# Editing a minibinder against a Kitasatospora DUF11 protein

The target is a DUF11 domain-containing protein from Kitasatospora: MSLRSPVRPRSLLTGCAVLALGLAPLTAAPADAAASSDSHLRVVSLEPEPAPAGGETTVRAFVANEGPETTANPIKLTINFPRGSFAAEPFFPPFPTCFPGMGGHSVTCTFPAGLRPGRTATALIPAAVYENTPVGTVLTGGAVTVSSPDDPNPMNNGAPFSIVVS

The starting design is a 74-residue minibinder: MEKRFTVEIEINEKKKVRLDVEAELTKNGFVGAKITGKNPPKFVVADLDPKDPSILYVIYEDSNGKIRRLKQRQ

The predicted pose of the binder on its target:
Amino acid sequence: MSLRSPVRPRSLLTGCAVLALGLAPLTAAPADAAASSDSHLRVVSLEPEPAPAGGETTVRAFVANEGPETTANPIKLTINFPRGSFAAEPFFPPFPTCFPGMGGHSVTCTFPAGLRPGRTATALIPAAVYENTPVGTVLTGGAVTVSSPDDPNPMNNGAPFSIVVS
Amino acid sequence: MEKRFTVEIEINEKKKVRLDVEAELTKNGFVGAKITGKNPPKFVVADLDPKDPSILYVIYEDSNGKIRRLKQRQ
């Protein structure tokens, strides 16, 4: 019985791919860090209560896992503060889970893997308003965003917010 | 620590939905809430106030697509 293969492909790169396919890893657990789950994330930011100049309000931001699977990778949630405001302490969750950006213009919170379907992850970050801000000013440009390898389709990954100066 | 709440949310002028919420605050920064009930909204989440875990927030989408908030003390 002749088992001799026909003529090899002329592509030089094909030979390398054949060798790579012949090596199956015996341990796939850490390689599944490239694996993700099917987790649809939705971010919600409530409009903060009005704050007086030189005062504070609380930015409440959260991400819901709509499923169908539990997240397999961390979730990064970022709050970008409107111009005329900045992040104040204490953060929930506390540092280092939530970490402020330069000048308090943002805060990034990293939630661990394991957010089950129908569950939420929540950040509460005080926002301070500059002292010389006129009453009635609407500080715009705030946004909450989320990213994770588990949700490569970021259709619901952002929610804007503003702060009213009272 | 686990907290249990029964909440009633208004979906529209004629319909209210009763939900049971089992919520806990963990040190990992998760507010773990499980929401059950008959005919829940398409979108509903719950959150404990970490400074006062006797306070529950429920955020939901009503039948008109508007996001609403309920604040309830245990």

The site spans several target strands and nearby loops. It offers nonpolar surface at V44, L46, F62 and A64, and again around F92, F111, P112 and L115. Its charged residues include R42, R60, E66, R116 and R119.

Every gain or loss in binding described here, like every structure, comes from computation and not from experiment. Each design edits the best binder so far, called the baseline.

## 1. F30→K, A33→Q, F43→M, A46→G

Binder F30 rests on target F111, P112, G114, L115 and A121, and binder F43 on target R42, V44 and A64. The two alanines make backbone hydrogen bonds to target R119 and T120. What happens when all four change?

The edits are predicted to be deleterious, and the binder cannot be placed reliably. Lysine may suit the nonpolar patch poorly, and glycine may loosen its strand.

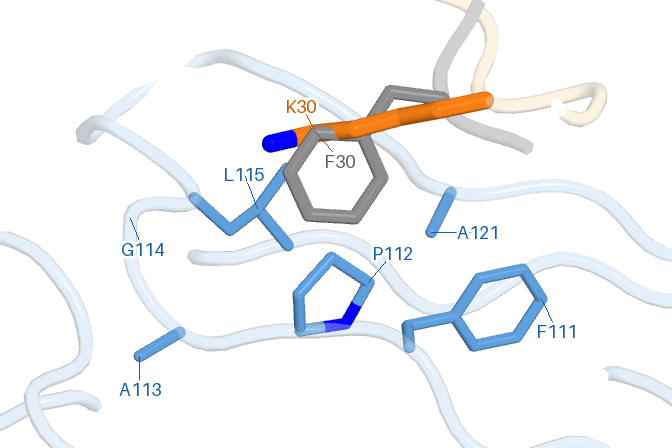
F30→K, with the old side chain gray, the new one orange, and target residues including F111, P112 and L115 blue. Only one of the repeated predictions is pictured each time, with dashes for its possible hydrogen bonds; the description keeps to bonds found in a majority of the models.

## 2. A46→I, Y57→E

Binder A46 bonds through its backbone to target T120, while binder Y57 lies against target R60. How do a branched side chain and an acid fare here?

This design is predicted to bind more weakly, with an uncertain pose. Glutamate could pair with arginine in principle, but perhaps cannot replace the broad face of a ring.

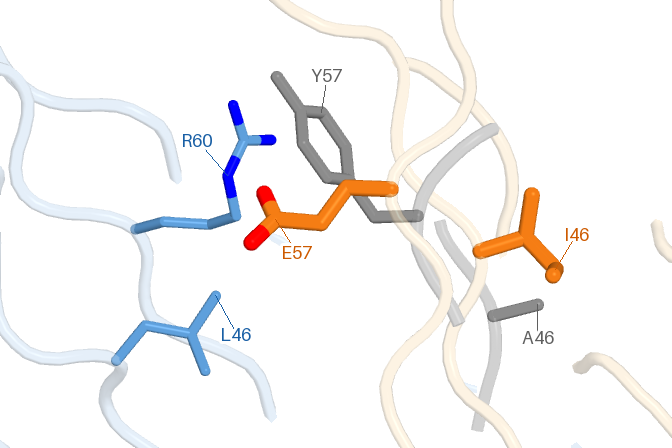
Y57→E and A46→I, laid onto the baseline pose, with target L46 and R60.

## 3. V31→F, D47→K, P50→L, I59→V

Binder V31 grazes target T120 and T122, and binder D47 pairs with target R60 and bonds to T122. The proline touches target F92 and L124, the isoleucine target V44 and F62. What does replacing them do?

Together the edits are predicted to be harmful. No dependable pose emerges, though turning an arginine's acidic partner into a positive charge is a plausible cause.

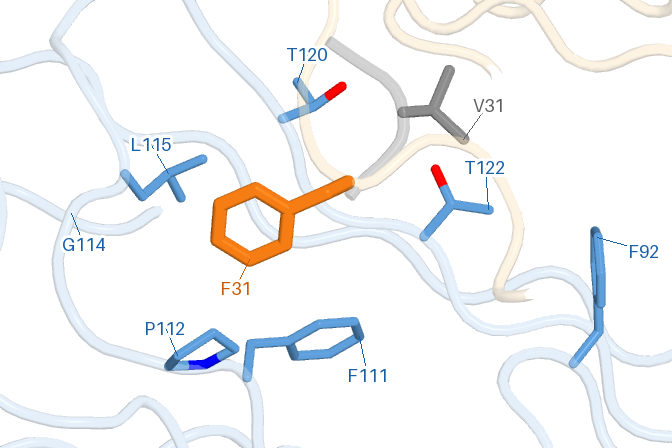
V31→F with target F92, F111, T120 and T122.

## 4. N28→Y, D49→E

In the binder's loops, N28 has no lasting contact and D49 only brushes target R60. Do larger side chains make a difference?

The design is predicted to bind more tightly and becomes the baseline. Binder Y28 lies against target P112, and binder E49 forms a salt bridge with target R60. Aromatic rings pack well on proline, and glutamate reaches one carbon farther than aspartate, so either edit could contribute.

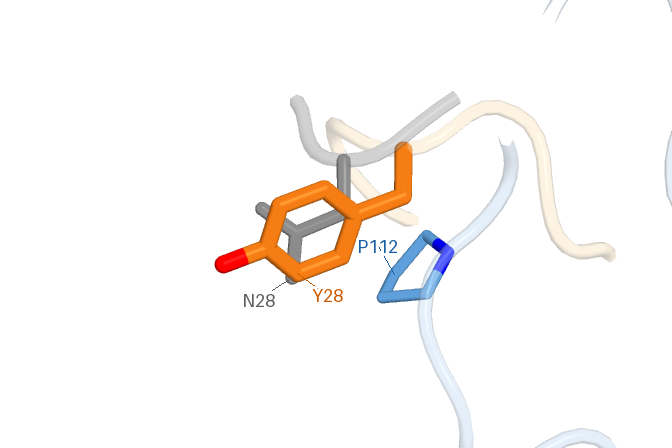
N28→Y beside target P112.

## 5. F43→K, I59→W

Binder F43 now covers target R42, V44, A64 and E66, while I59, on the binder's next strand, meets target V44 and F62. What follows from putting in lysine and tryptophan?

The pair is predicted to be deleterious. Without a trustworthy pose, contacts cannot show whether one edit or the combination is responsible.

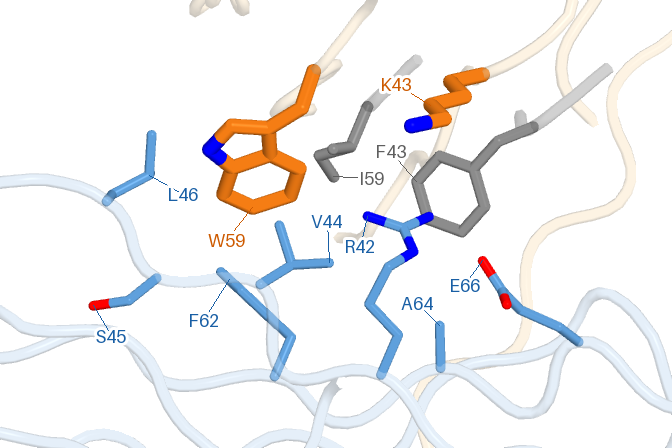
I59→W and F43→K with target R42, V44, F62 and E66.

## 6. G32→D, F43→K, V45→Y, D47→N

Binder G32 scarcely reaches target R119. Along the binder's fourth strand, F43 covers the patch around target V44, V45 touches target G118 and T120, and D47 engages target R60, F62 and T122. How does this reshuffling of charges and rings turn out?

It is predicted to be beneficial, and all four edits carry forward. Binder D32 forms salt bridges with target R116 and R119. Binder K43 pairs with target E66, although it sits near the like-charged target R42.

Binder Y45 spreads over target V44, A64, G118 and T120 and hydrogen-bonds to E66, perhaps replacing the lost phenylalanine's packing. Binder N47 gives up the salt bridge but bonds to both target T120 and T122. No single edit can be credited.

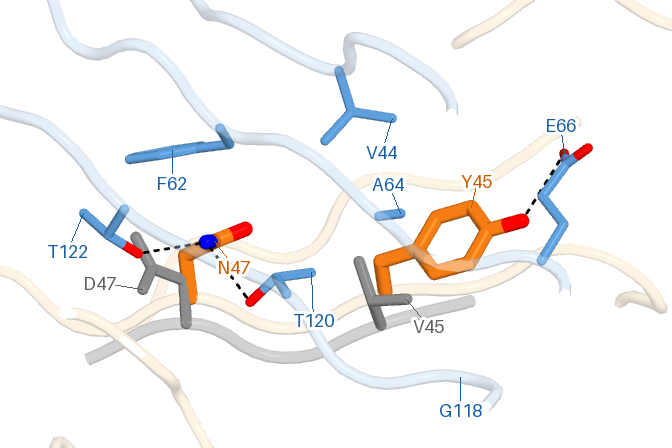
D47→N and V45→Y with target F62, A64, E66, T120 and T122.

## 7. Y57→F, I59→L

Binder Y57 contacts target L46, R60 and F62, with a hydrogen bond to the arginine. Binder I59 sits on target V44 and F62. Do two conservative edits matter?

They are predicted to be harmful. Binder F57 keeps only target F62, and binder L59 trades target V44 for L46. The missing hydroxyl and shifted packing may both matter, and the salt bridge from binder K43 to target E66 also disappears.

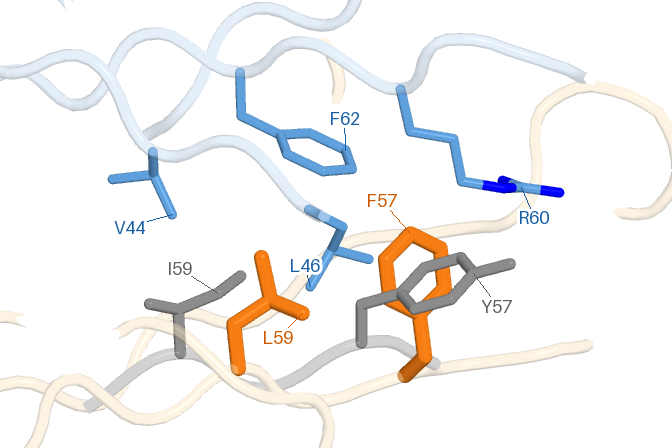
Y57→F and I59→L with target V44, L46, R60 and F62.

## 8. G29→Y, E49→Y, I59→Y, R69→Y

Binder G29 pairs backbone to backbone with target T122, and binder E49 bridges to target R60. The isoleucine touches target V44 and F62, and the arginine target S45 and L46. What if each becomes tyrosine?

The result is predicted to bind far more weakly, and its placement is unresolved. A ring in place of glycine may obstruct strand pairing, and tyrosine cannot keep glutamate's salt bridge.

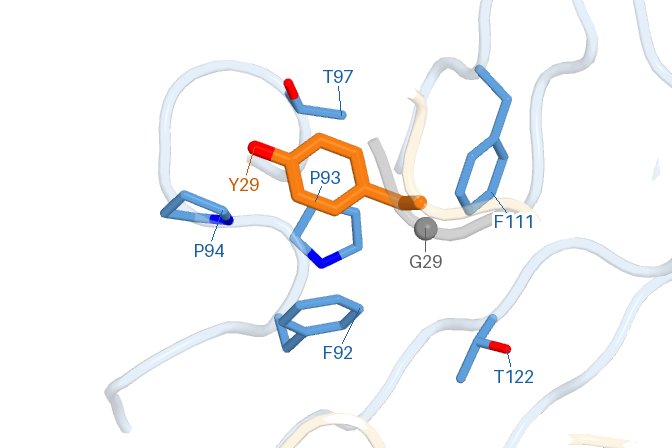
G29→Y with target F92, P93, F111 and T122.

## 9. D32→W, Y45→L, N47→K, I59→L

Binder D32 pairs with target R116 and R119. The tyrosine bonds to target E66, the asparagine to target T120 and T122, and the isoleucine rests on target V44 and F62. How does the interface respond to this set?

The edits are predicted to be strongly deleterious. No reliable pose is found, but removing several matched polar groups at once is a likely reason.

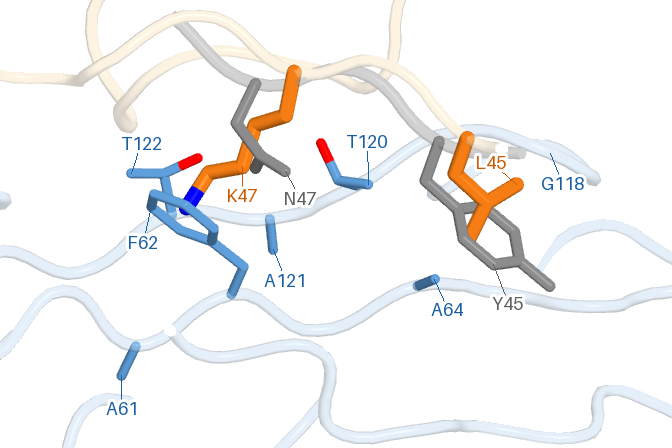
Y45→L and N47→K, laid onto the baseline pose, with target F62, A64, T120 and T122.

## 10. D32→W, I59→W

Binder D32 faces target R116 and R119, and binder I59 faces target V44 and F62. What do two tryptophans do in their place?

This design is predicted to bind much more weakly. Binder W32 leans on target R119 without either salt bridge, and binder W59 meets target L46 and F62. Binder A33 and A46 lose their backbone hydrogen bonds to the target, suggesting that the binder is pushed out of position.

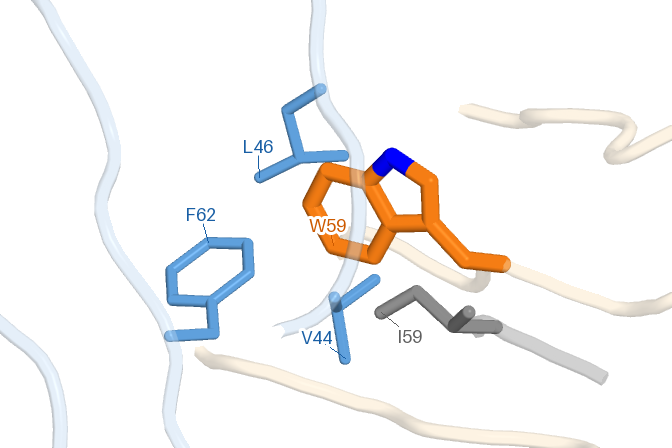
I59→W with target V44, L46 and F62.

## 11. Y45→L, A46→V

Binder Y45 spans target V44, A64, G118 and T120 and bonds to E66. Binder A46 makes a backbone bond to target T120. Where do leucine and valine leave the design?

They are predicted to be very harmful. Binder V46 retains the backbone bond, but L45 reaches only target A64, and binder K43 loses its salt bridge. The missing tyrosine seems the likelier cause, though it is not isolated.

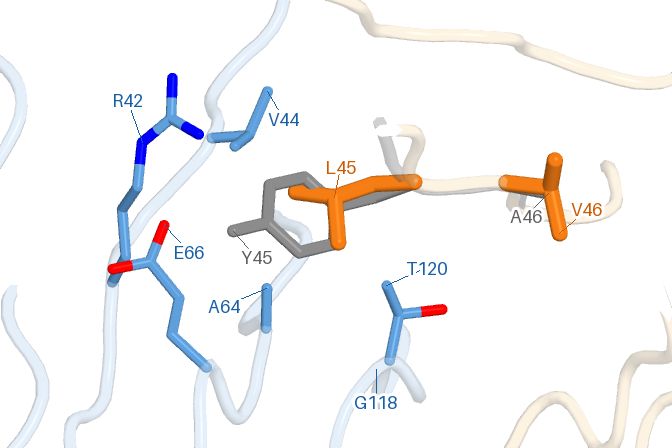
Y45→L and A46→V with target V44, A64, E66 and T120.

## 12. N47→K

Binder N47 lies against target F62 and hydrogen-bonds to target T120 and T122. What does lysine alone do here?

This edit is predicted to be highly deleterious, leaving no convincing pose. A long, positive side chain probably fits poorly by the threonines, near target R60. It may also have hurt designs 3 and 9.

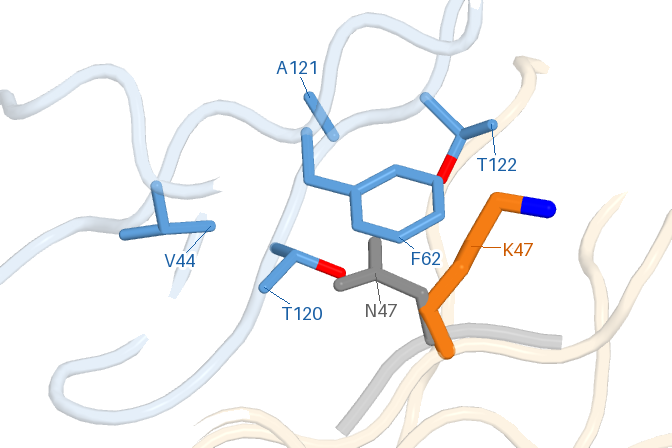
N47→K with target F62, T120 and T122.

## 13. F30→R, V31→A, D32→S, K43→R

On the binder's third strand, F30 fills the patch around target P112 and L115, V31 pairs with the backbone of target T120, and D32 bridges target R116 and R119. Binder K43 pairs with target E66. What comes of editing these together?

The binder is predicted to bind far more weakly, and its position is doubtful. Losing a nonpolar ring while gaining positive charge near the target's arginines could explain this.

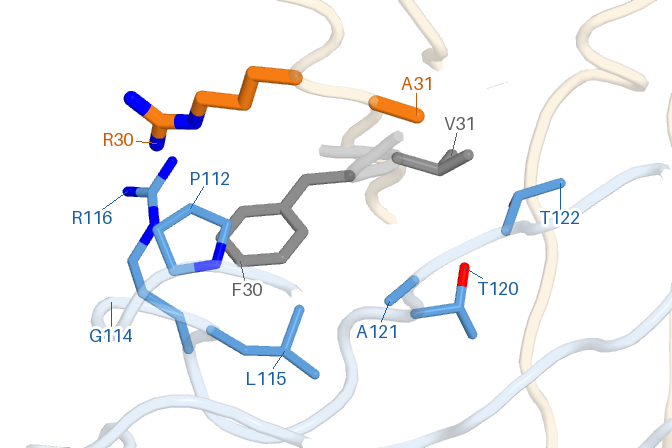
F30→R and V31→A, laid onto the baseline pose, with target P112, L115, R116 and T120.

## 14. I59→W

Binder I59 still touches target V44 and F62. What happens when tryptophan is the only edit?

The design is predicted to bind much more tightly and becomes the baseline. Binder W59 lies against target R42 and V44, where its broad ring may suit both the arginine's charge and the valine's nonpolar surface.

Design 10 differs from this one only by D32→W, which implicates that edit in its loss. Design 5 has both K43 and W59, so their value apparently depends on the other edits from design 6.

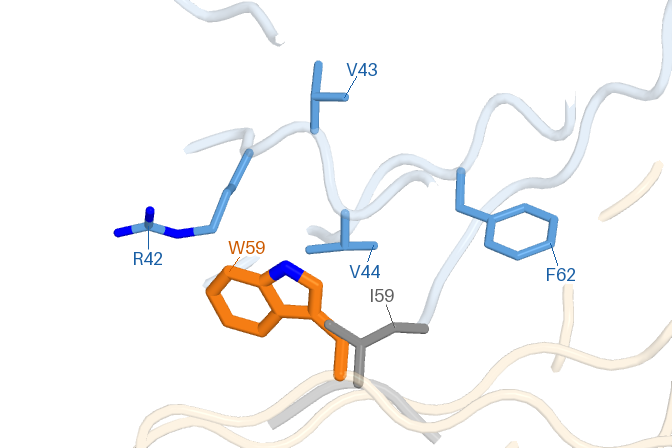
I59→W with target R42, V43, V44 and F62.

## 15. D32→M, K43→F

Binder D32 pairs with target R116 and R119, while binder K43 sits between an attractive target E66 and a repulsive target R42. How does making both nonpolar play out?

The change is predicted to be severely harmful, with no settled pose. Lost salt bridges probably outweigh any relief from repulsion.

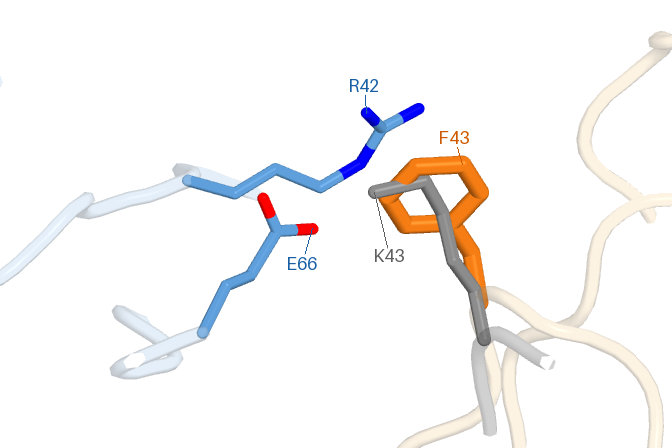
K43→F with target R42 and E66.

## 16. Y45→M, E49→W, P50→F, Y57→W

Binder Y45 bonds to target E66, binder E49 and Y57 both hold target R60, and binder P50 touches target F92, T122 and L124. What is the effect of a more hydrophobic set?

It is predicted to be strongly deleterious, and the complex cannot be modelled with confidence. Target R60 presumably loses both polar partners, and the binder's loop may miss proline's rigidity.

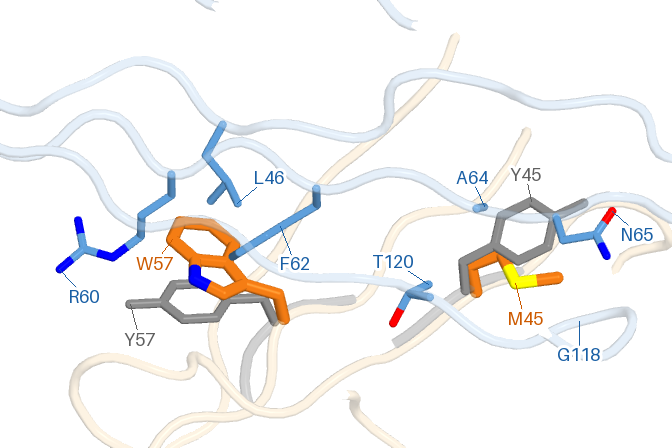
Y45→M and Y57→W, laid onto the baseline pose, with target L46, R60, F62 and A64.

## 17. Y28→W, Y45→W

Binder Y28 rests on target P112. Binder Y45 contacts target A64, E66 and G118, hydrogen-bonding to the glutamate. Does ring size matter?

With both tryptophans, the design is predicted to bind much more weakly. Binder W28 keeps target P112, and binder W45 adds target R42 and V44. However, binder W59 loses target R42, and binder Y57 stops packing against target R60. The larger ring at 45 may gain its contacts at its neighbors' expense.

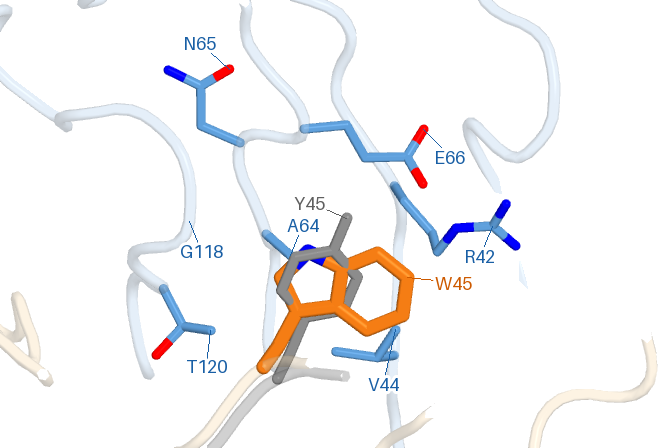
Y45→W with target R42, V44, A64 and E66.

## 18. V31→T, K51→E

Binder V31 shares a backbone hydrogen bond with target T120, and binder K51, in a loop, has no stable partner on the target. What do a hydroxyl and a charge reversal bring?

They are predicted to be helpful, and both are kept. Binder T31 preserves the backbone bond, E51 touches target L124, and binder N47 gains a bond to the backbone of target A121. Extra negative charge may suit this arginine-rich site, but the contacts do not clearly explain the gain.

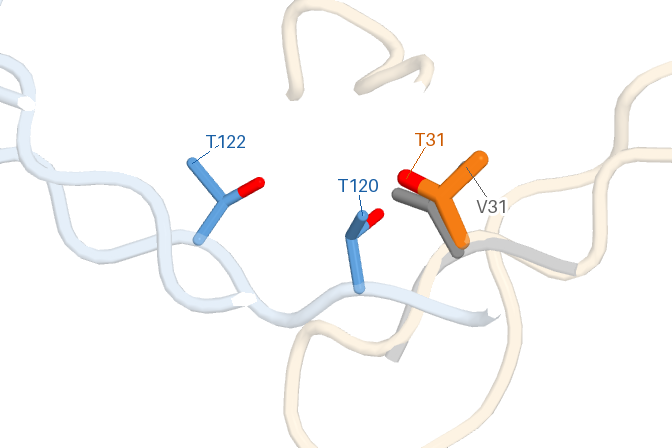
V31→T with target T120 and T122.

## What the target wants from a binder

Design 18 is the best overall: MEKRFTVEIEINEKKKVRLDVEAELTKYGFTDAKITGKNPPKKVYANLEPEDPSILYVWYEDSNGKIRRLKQRQ

It carries N28→Y, V31→T, G32→D, F43→K, V45→Y, D47→N, D49→E, K51→E and I59→W. Its modelled interface is confident, and it is predicted to bind far more tightly than the start.

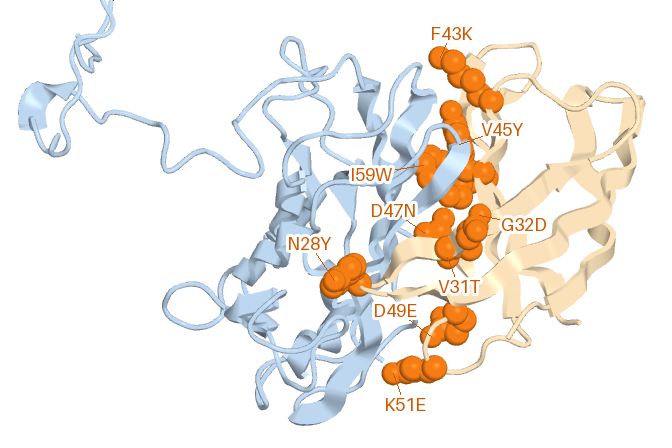
The final complex, with the target pale blue, the binder pale orange, and side chains that differ from the start as orange spheres.

The predictions favor a binder whose backbone, at positions 29, 31, 33 and 46, hydrogen-bonds to the target strand from R119 to T122. Rings supply much of the packing: binder Y28 and F30 around target P112, binder P50 on target F92 and L124, and binder Y45 over target A64 and G118. Binder Y57 holds target R60, and binder W59, the clearest single gain, covers target R42, V44 and F62.

They also favor matched polar groups: an acid at binder 32 for target R116 and R119, glutamate at 49 for target R60, lysine at 43 for target E66, and asparagine at 47 for target T120 and T122. Most of these preferences rest on grouped edits.

The firmest things to avoid are lysine at binder 47 and tryptophan at 32. With less certainty, the predictions also disfavor positive charge at 30, bulk at 29, and replacing the tyrosines at 45 and 57.